The target was a MaoC-like domain-containing protein from Actinomycetota.

Target sequence: MAITLRSGVSESINITDEMISTLVATGGYPHPLFQEGWKEIGMRGRPLPGQAVLLLVGGAMERTGKFDHAIALLGIDEVNFRSPVVAGDSIRLEWSESEFIPWKSEGRELLRMKWRVLNQLDELCMEASARMLVRVIAK

Starting nanobody, numbered sequentially along the chain: EVQLVESGGGQVETGGSLRLSCQASGSTSSIKLMAWFRQRPGKEREFVATINFKDGRITYGSSVKGRFTISRDNAKSTVYLQMNSLKPEDTAVYYCYAKYSGQNSWGQGTQVTVSS

In silico complex, binder last:
């Protein structure tokens, strides 16, 4: 059976000040960096917390419609934040499937993926590997 | 090295239109993308629009989406920003940006003033 590895690019997500405020409040981030403190250290804008980028990746993956057969996210490995994501940025997810590994349950596979988040200037903001449990789709 | 010169700024009434131009010169064949940024009074410089030269991808900032259009003249290394339905909050200095060969360049900026 031939294994077809897919890749794609999500729709872009505009990072707004309101979005950052909502996520910072929900996540309980008291650090001044996420309010006005970013100005004192010379950042180019108000930063989105790094963990919030992972949340947005999840939504971006879901909205592609390419992963409706996914059952569970089992792990995210080797997460590296390369550049800050700030208010006013637009980000996108570039994803690629790396391999399928048989799962102990019949009709399921472990899907390994690469995630790359890039901003509006094609700067790499985050990269990671992901492991997802998926249903086998009839070929 | 790439040099960028903006033009087309000026004063316009609310609801009006302007078209900005950015002429690139120098090592223009190495340009990977060009973009517009703006700096409103008392604010940080913010992303307006980007056009990727490799795949043609266009991205807009949330405050201008639907009103502004970025375009490119492939023959002349020129990028345009068509600004429609202008609002007073669009008043800013508009900067052209280019990314090329591991480097980037900024233009000197052109003033856009939208009056009530």
């Amino acid at each position: 059976m031939a294994i077809t590895l897919r890749s794609g690019v999500s729709e872009s997500i505009n990072i707004t000040d309101e979005m950052i405020s909502t996520l910072v409040a929900t996540g309980g981030y008291p650090h001044p960096l996420f309010q006005e403190g970013w100005k004192e250290i010379g950042m180019r804008g108000r930063p989105l917390p790094g963990q919030a980028v992972l949340l947005l990746v999840g939504g971006a993956m879901e909205r592609t419609g390419k992963f409706d057969h996914a059952i569970a996210l089992l792990g995210i490995d080797e997460v590296n934040f390369r550049s800050p994501v700030v208010a006013g940025d637009s980000i996108r997810l570039e994803w690629s499937e790396s391999e399928f590994i048989p799962w102990k349950s019949e009709g399921r596979e472990l899907l390994r993926m690469k995630w790359r988040v890039l901003n509006q200037l094609d700067e790499l903001c985050m990269e990671a590997s992901a492991r997802m449990l998926v249903r086998v789709i009839a070929k | 090295e790439v040099q960028l010169v903006e033009s087309g700024g000026g004063q316009v009434e609310t609801g009006g239109s302007l078209r900005l131009s950015c002429q690139a010169s120098g090592s223009t064949s190495s340009i990977k993308l060009m973009a517009w940024f703006r700096q409103r009074p008392g604010k940080e410089r913010e992303f307006v629009a980007t056009i990727n030269f490799k795949d043609g991808r266009i991205t807009y900032g949330s405050s201008v989406k639907g009103r502004f259009t970025i375009s490119r003249d492939n023959a002349k290394s020129t990028v345009y920003l068509q600004m429609n339905s202008l609002k007073p909050e669009d008043t800013a200095v508009y900067y052209c940006y280019a990314k090329y060969s591991g480097q980037n360049s900024w233009g000197q900026g052109t003033q856009v003033t939208v009056s009530s």

Every structure and binding outcome here was computed, with no experimental measurement behind it.

## Round 1

We began with K54R+S101G+Q103R, and the predicted call was no difference. Binder position 54 sat in CDR2, and positions 101 and 103 in CDR3. None held a lasting contact with the target before or after the change, so even the added positive charge found no partner. The starting design remained the current lead.

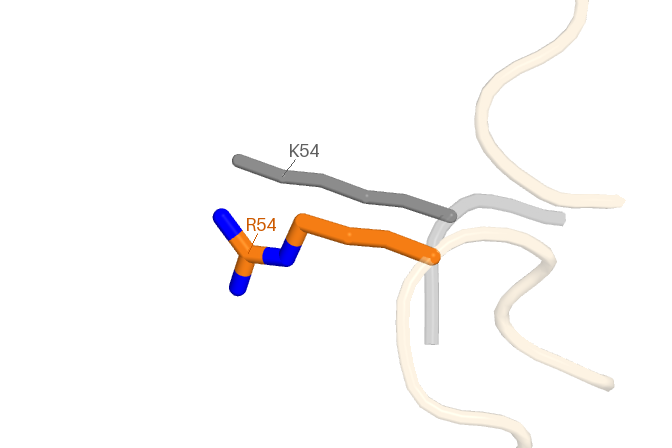
K54R in close-up, with no target residue near enough to draw; in the close-ups, old side chains are gray, new ones orange and target residues blue. Here and below, any dashes link polar atoms that lie close in one sampled model; the description keeps to bonds found in a majority of the models.

## Round 2

For R57K, predicted affinity was severely compromised. The binder's R57, in CDR2, had rested against the target's R92, despite their shared positive charge. With lysine there, the complex could no longer be modelled reliably.

Why would so conservative a swap matter? Arginine ends in a flat guanidinium group that can stack on another arginine, whereas lysine keeps the repelling charge without that flat face. We can infer that shape mattered here. The mutation was dropped.

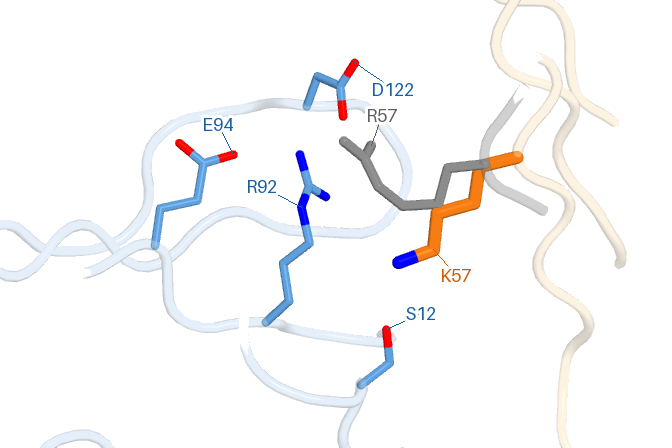
R57K, shown with target residues S12, R92, E94 and D122.

## Round 3

With T50A in place, predicted binding was weaker than for the current lead. The binder's T50, in CDR2, had made a hydrogen bond to the backbone of Q120, in a loop of the target. Alanine has no hydroxyl to offer, and it only grazed Q120.

Farther away, framework residues Y60 and K65 lost their hydrogen bonds to the target's N14. That suggested the threonine helped seat the nanobody as a whole. T50 stayed.

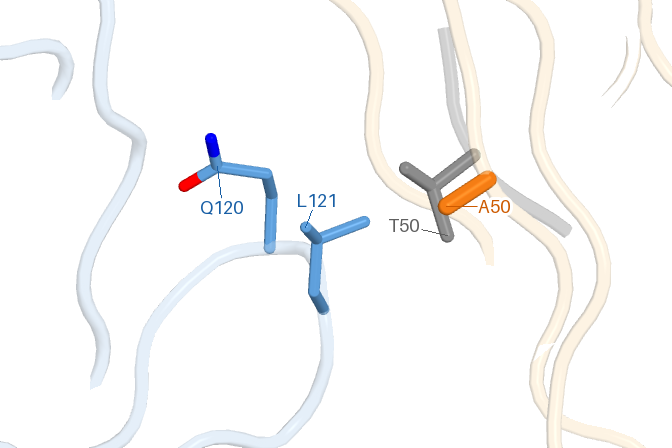
T50A, shown with target residues Q120 and L121.

## Round 4

Were the binder to take on L33Y, the predicted result would be a large loss of binding. L33, in CDR1, had lain against the target's L121 and D122, and binder residues F37 and Y97 pressed on that same L121, forming a hydrophobic cluster. The tyrosine variant gave no trustworthy binding arrangement. A long, rigid ring with a polar tip probably fitted poorly where a compact leucine had been, and the mutation was left behind.

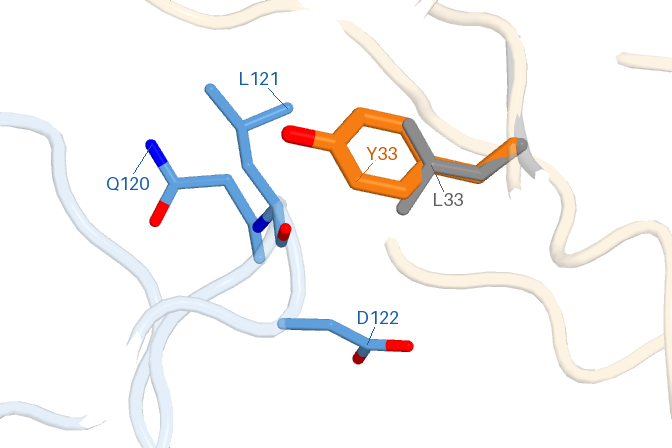
L33Y laid onto the earlier design's pose, with target residues Q120, L121 and D122.

## Round 5

Taken on its own, N104K appeared to favor binding in the prediction. Yet neither asparagine nor lysine at this CDR3 position kept any contact with the target, so the contacts did not explain the gain. An effect on the loop's conformation or on overall charge was conceivable, but only as a guess. N104K was carried forward, and this variant became the current lead.

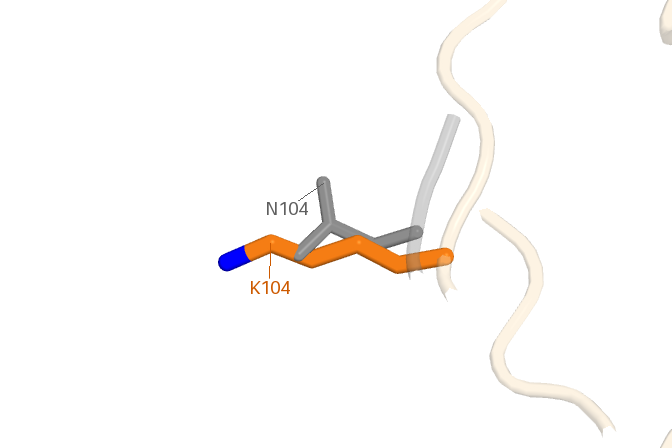
N104K, with no target residue near enough to draw.

## Round 6

For N52I+K54R+R57Y, the predicted call was better. All of these mutations lay in CDR2, so let us take them in turn.

In the current lead, the binder's R57 had formed a salt bridge with the target's D122 while lying against the like-charged R92. Tyrosine kept the contact with R92, reached the target's V9, and hydrogen-bonded to the backbone of its S10 and S12. A neutral aromatic ring suits an arginine neighbor, since it offers a flat surface without repulsion.

Binder position 54, previously out of contact, now made salt bridges to the target's E94 and D122, although it also came near the positive R92. At position 52, isoleucine traded asparagine's hydrogen bond to D122 for a packing contact with the same residue.

Elsewhere in the binder, T50 nestled against Q120, D55 came near the like-charged E94, and K99 lost its hydrogen bond to the D122 backbone. K54R had made no predicted difference in the first round's combination, so its new contacts seemed to depend on its surroundings. No mutation could be credited alone, and the whole set entered the current lead.

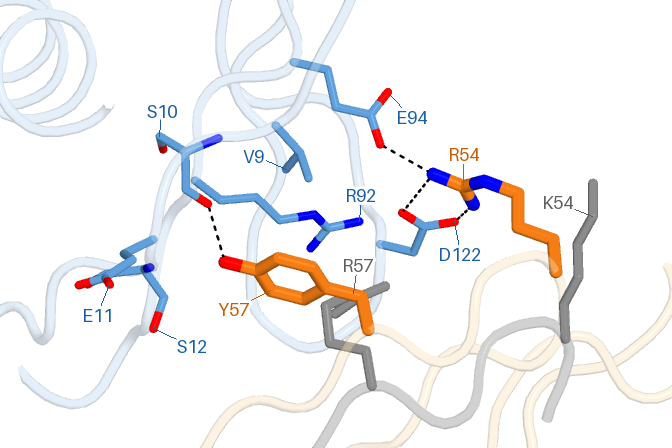
R57Y and K54R, shown with target residues V9, S10, E11, S12, R92, E94 and D122.

## Round 7

With R54K+T59V+Y97Q, predicted affinity was compromised. Returning binder position 54 to lysine removed the salt bridges to the target's E94 and D122, leaving only a glancing contact with E94. In CDR3, Y97 had leaned on the target's L121, which the smaller, polar glutamine hardly reached. In CDR2, T59 had only brushed the target's S12, S90 and Q120, while valine sat more firmly on Q120.

The binder also gained a hydrogen bond from Y57 to S12 and a salt bridge from K99 to E123. The losses at positions 54 and 97 plausibly outweighed these gains, though their shares could not be separated. The set was discarded.

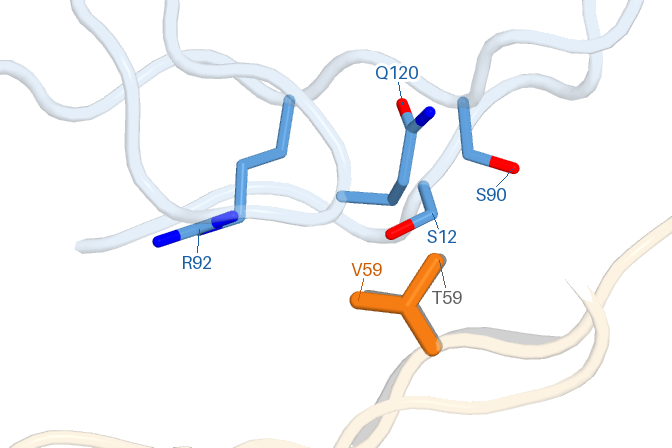
T59V, shown with target residues S12, S90, R92 and Q120.

## Round 8

With S101G in place, predicted binding was about the same as for the current lead. Glycine removes a side chain and allows a more flexible backbone, but this CDR3 position did not engage the target in either form. As in the first round, the change was not kept.

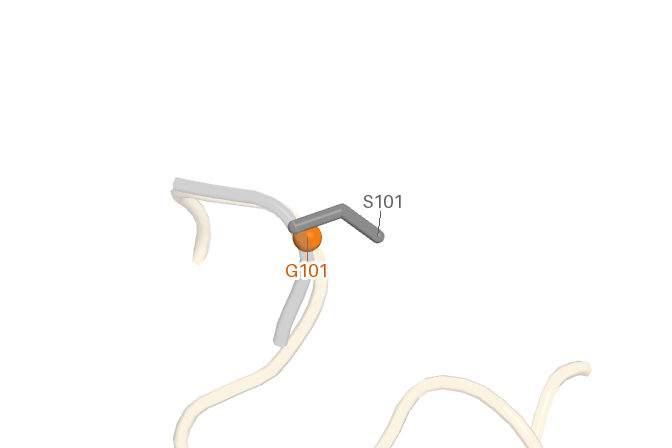
S101G, with no target residue near enough to draw.

## Round 9

Had the binder adopted T50P+Y57F+Y97H, the predicted result would have been a large loss of binding. No dependable model of the complex emerged, so we could reason only from the old contacts.

Proline removed the hydroxyl of T50, which had bonded to the target's Q120 backbone, and could also have distorted the binder's strand. Phenylalanine kept the ring at position 57 but lacked the hydroxyl that had reached the target's S10 and S12. Histidine offered the target's L121 a smaller, more polar ring than Y97 had. Any of these could have contributed, and none was retained.

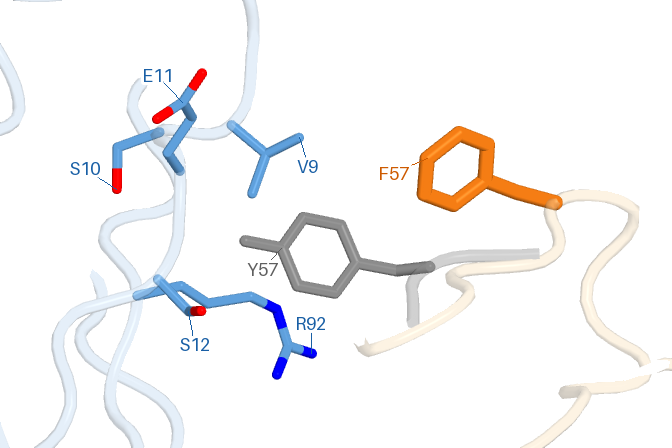
Y57F laid onto the earlier design's pose, with target residues V9, S10, E11, S12 and R92.

## Round 10

By itself, L33R appeared to disfavor predicted binding strongly. In the current lead, the binder's L33 rested on the target's L121, and with arginine there the nanobody found no convincing placement. You might have expected arginine to pair with the target's nearby D122. More likely, a long, charged side chain was a poor partner for the hydrophobic L121. Leucine stayed.

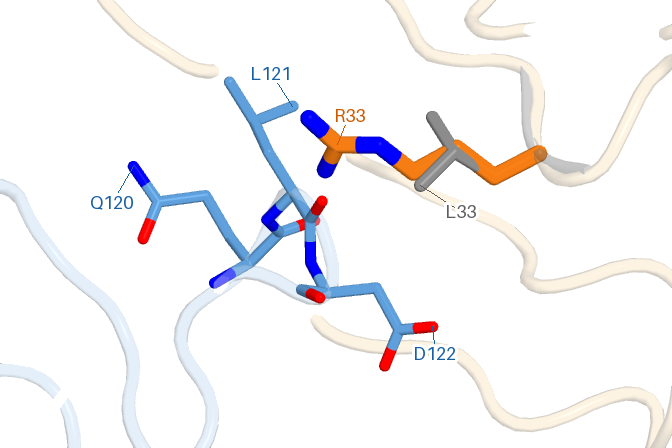
L33R laid onto the earlier design's pose, with target residues Q120, L121 and D122.

## Round 11

For L33V+I52L+Y57W, the predicted call was worse. The binder's V33 still met the target's L121, and L52 still met D122, though with different side-chain shapes. Tryptophan at position 57 lay against the target's S12 and R92, giving up tyrosine's contact with V9 and its hydrogen bonds to the S10 and S12 backbone.

Meanwhile, the binder's T59 gained a hydrogen bond to S12, and D55 no longer sat near the like-charged E94. A looser fit at position 33 or 52, or the lost tyrosine bonds, might have been responsible, but this round could not say which. The current lead was unchanged.

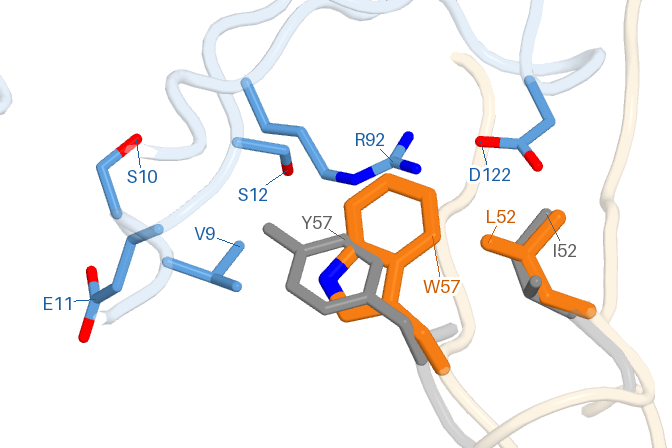
Y57W and I52L, shown with target residues V9, S10, E11, S12, R92 and D122.

## Round 12

For G56D, predicted affinity was unaltered. Although this CDR2 position lay between the interface residues R54 and Y57, neither glycine nor aspartate made a steady contact with the target. The loop apparently tolerated the extra side chain and its charge, but the mutation was not taken up.

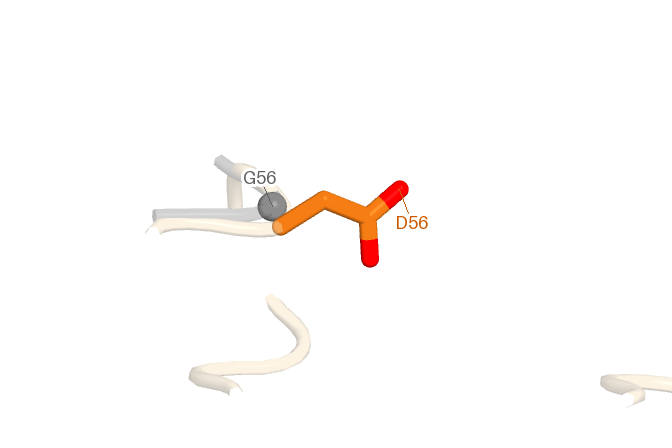
G56D, with no target residue near enough to draw.

## Round 13

With K99I in place, predicted binding was far weaker than for the current lead. The binder's K99, in CDR3, had donated a hydrogen bond to the backbone of the target's L121. Isoleucine cannot do that with its side chain, and it scarcely touched L121.

Notice that a hydrophobic target residue can still need a polar partner for its backbone. Losing that partner was the likely cost here, and K99 was retained.

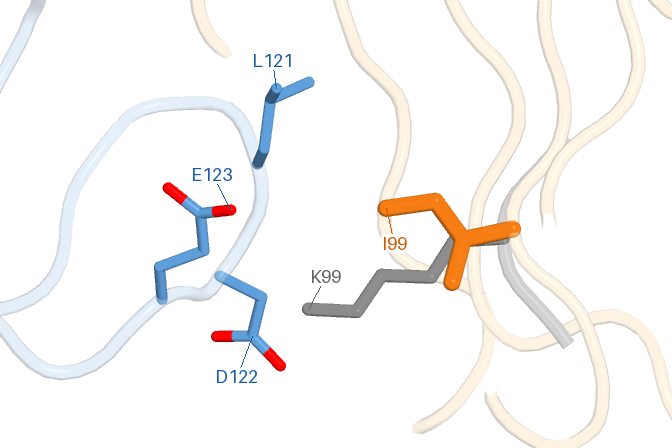
K99I, shown with target residues L121, D122 and E123.

## Round 14

Were the binder to carry Q103R, we would expect no change in binding. Both glutamine and arginine at this CDR3 position stayed clear of the target. Position 103 was right beside N104K, so adding positive charge to this stretch was evidently no general recipe for a predicted gain. The current lead stood.

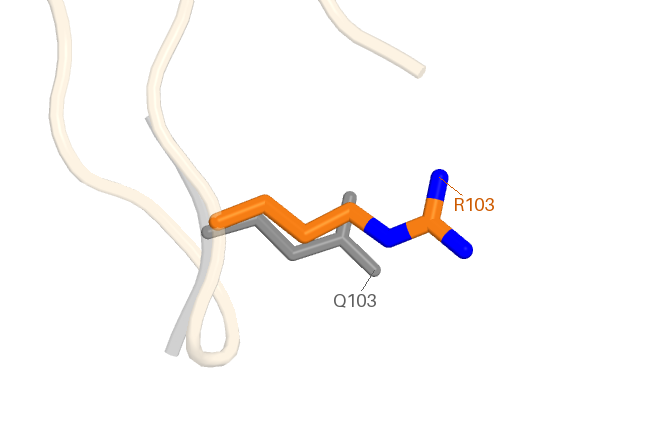
Q103R, with no target residue near enough to draw.

## Round 15

Taken together, S29F+K32S+Y57W appeared binding-neutral in the prediction. The CDR1 positions, 29 and 32, had no lasting target contact before or after. The binder's W57 again rested on the target's S12 and R92 in place of tyrosine's contacts, and T59 again picked up a hydrogen bond to S12.

Tryptophan therefore seemed an acceptable flat partner for R92, perhaps with T59 making up for the lost bonds. That shifted suspicion for round 11 toward L33V or I52L, although neither had been tested alone. None of these mutations was carried forward.

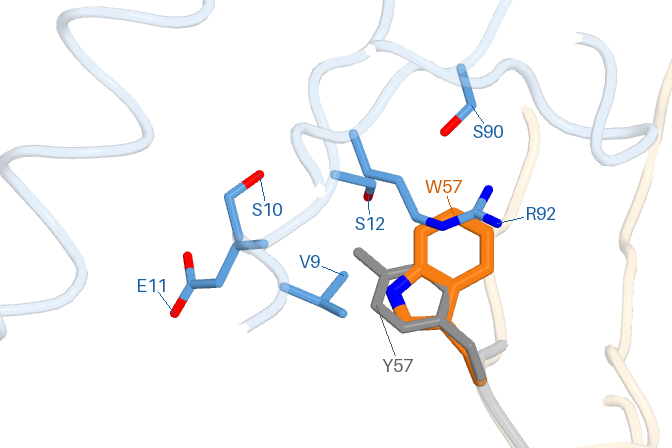
Y57W, shown with target residues V9, S10, E11, S12, S90 and R92.

## Round 16

For L33Y, now on the current lead, the predicted call was far worse. The binder's leucine had sat against the target's L121, and once again the tyrosine variant could not be placed with confidence. The changes in CDR2 and CDR3 had apparently made no room for a larger ring, so we kept L33.

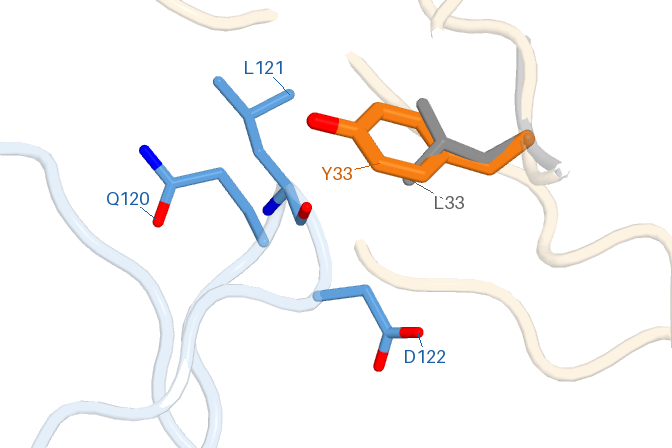
L33Y laid onto the earlier design's pose, with target residues Q120, L121 and D122.

## Round 17

For L33S, predicted affinity was severely compromised. Serine is small and polar, with little to replace leucine's hydrophobic contact with the target's L121, and the modelled complex became unreliable. Avoiding bulk was thus not enough: binder position 33 seemed to need a nonpolar side chain of about leucine's size. The mutation was dropped.

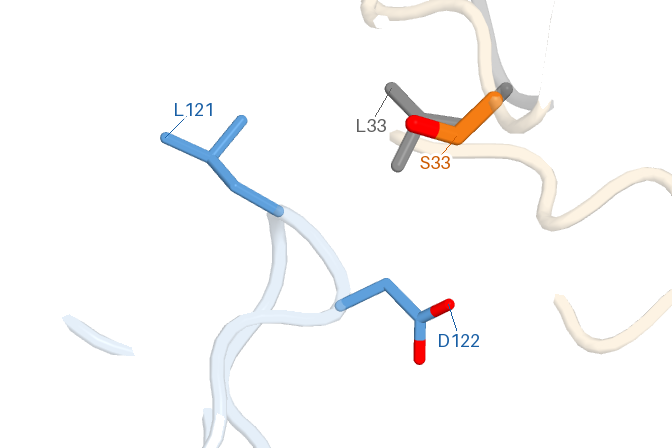
L33S, shown with target residues L121 and D122.

## The overall best design

The best design was the one from round 6, carrying N52I+K54R+R57Y+N104K. Its predicted binding was far better than that of the starting nanobody, and its interface was modelled with confidence.

Final sequence: EVQLVESGGGQVETGGSLRLSCQASGSTSSIKLMAWFRQRPGKEREFVATIIFRDGYITYGSSVKGRFTISRDNAKSTVYLQMNSLKPEDTAVYYCYAKYSGQKSWGQGTQVTVSS

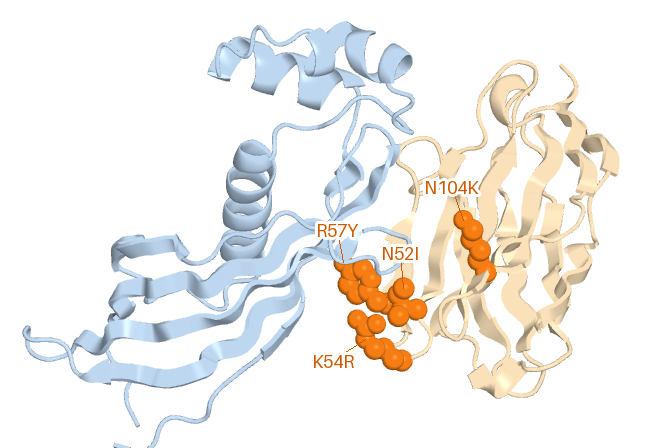
The whole final complex, with the target pale blue, the binder pale orange and the side chains that differ from the start as orange spheres.

So what did this target want? Above all, the predictions favored a close hold on its loop from Q120 to D122. The binder's L33, F37 and Y97 gathered around the target's L121, while F47 and T50 lay against Q120. T50 and K99 supplied hydrogen bonds to the loop's backbone, and both positions favored keeping a side chain able to donate one.

Beside that loop, the predictions favored a CDR2 combination: a flat aromatic at position 57 against the target's R92, arginine at 54 bridging E94 and D122, and isoleucine at 52 against D122. Tyrosine at 57 also bonded to the target's S10 and S12 backbone, though tryptophan seemed tolerable. Framework residues Y60 and S62 met the target's N14, and lysine was favored at binder position 104 for reasons the contacts did not reveal.

The predictions argued against aromatic, charged or small polar replacements for the binder's L33, against lysine at 57, and against removing the polar groups of T50 and K99. Changes at binder positions 56, 101 and 103, which stayed out of contact, offered no predicted gain.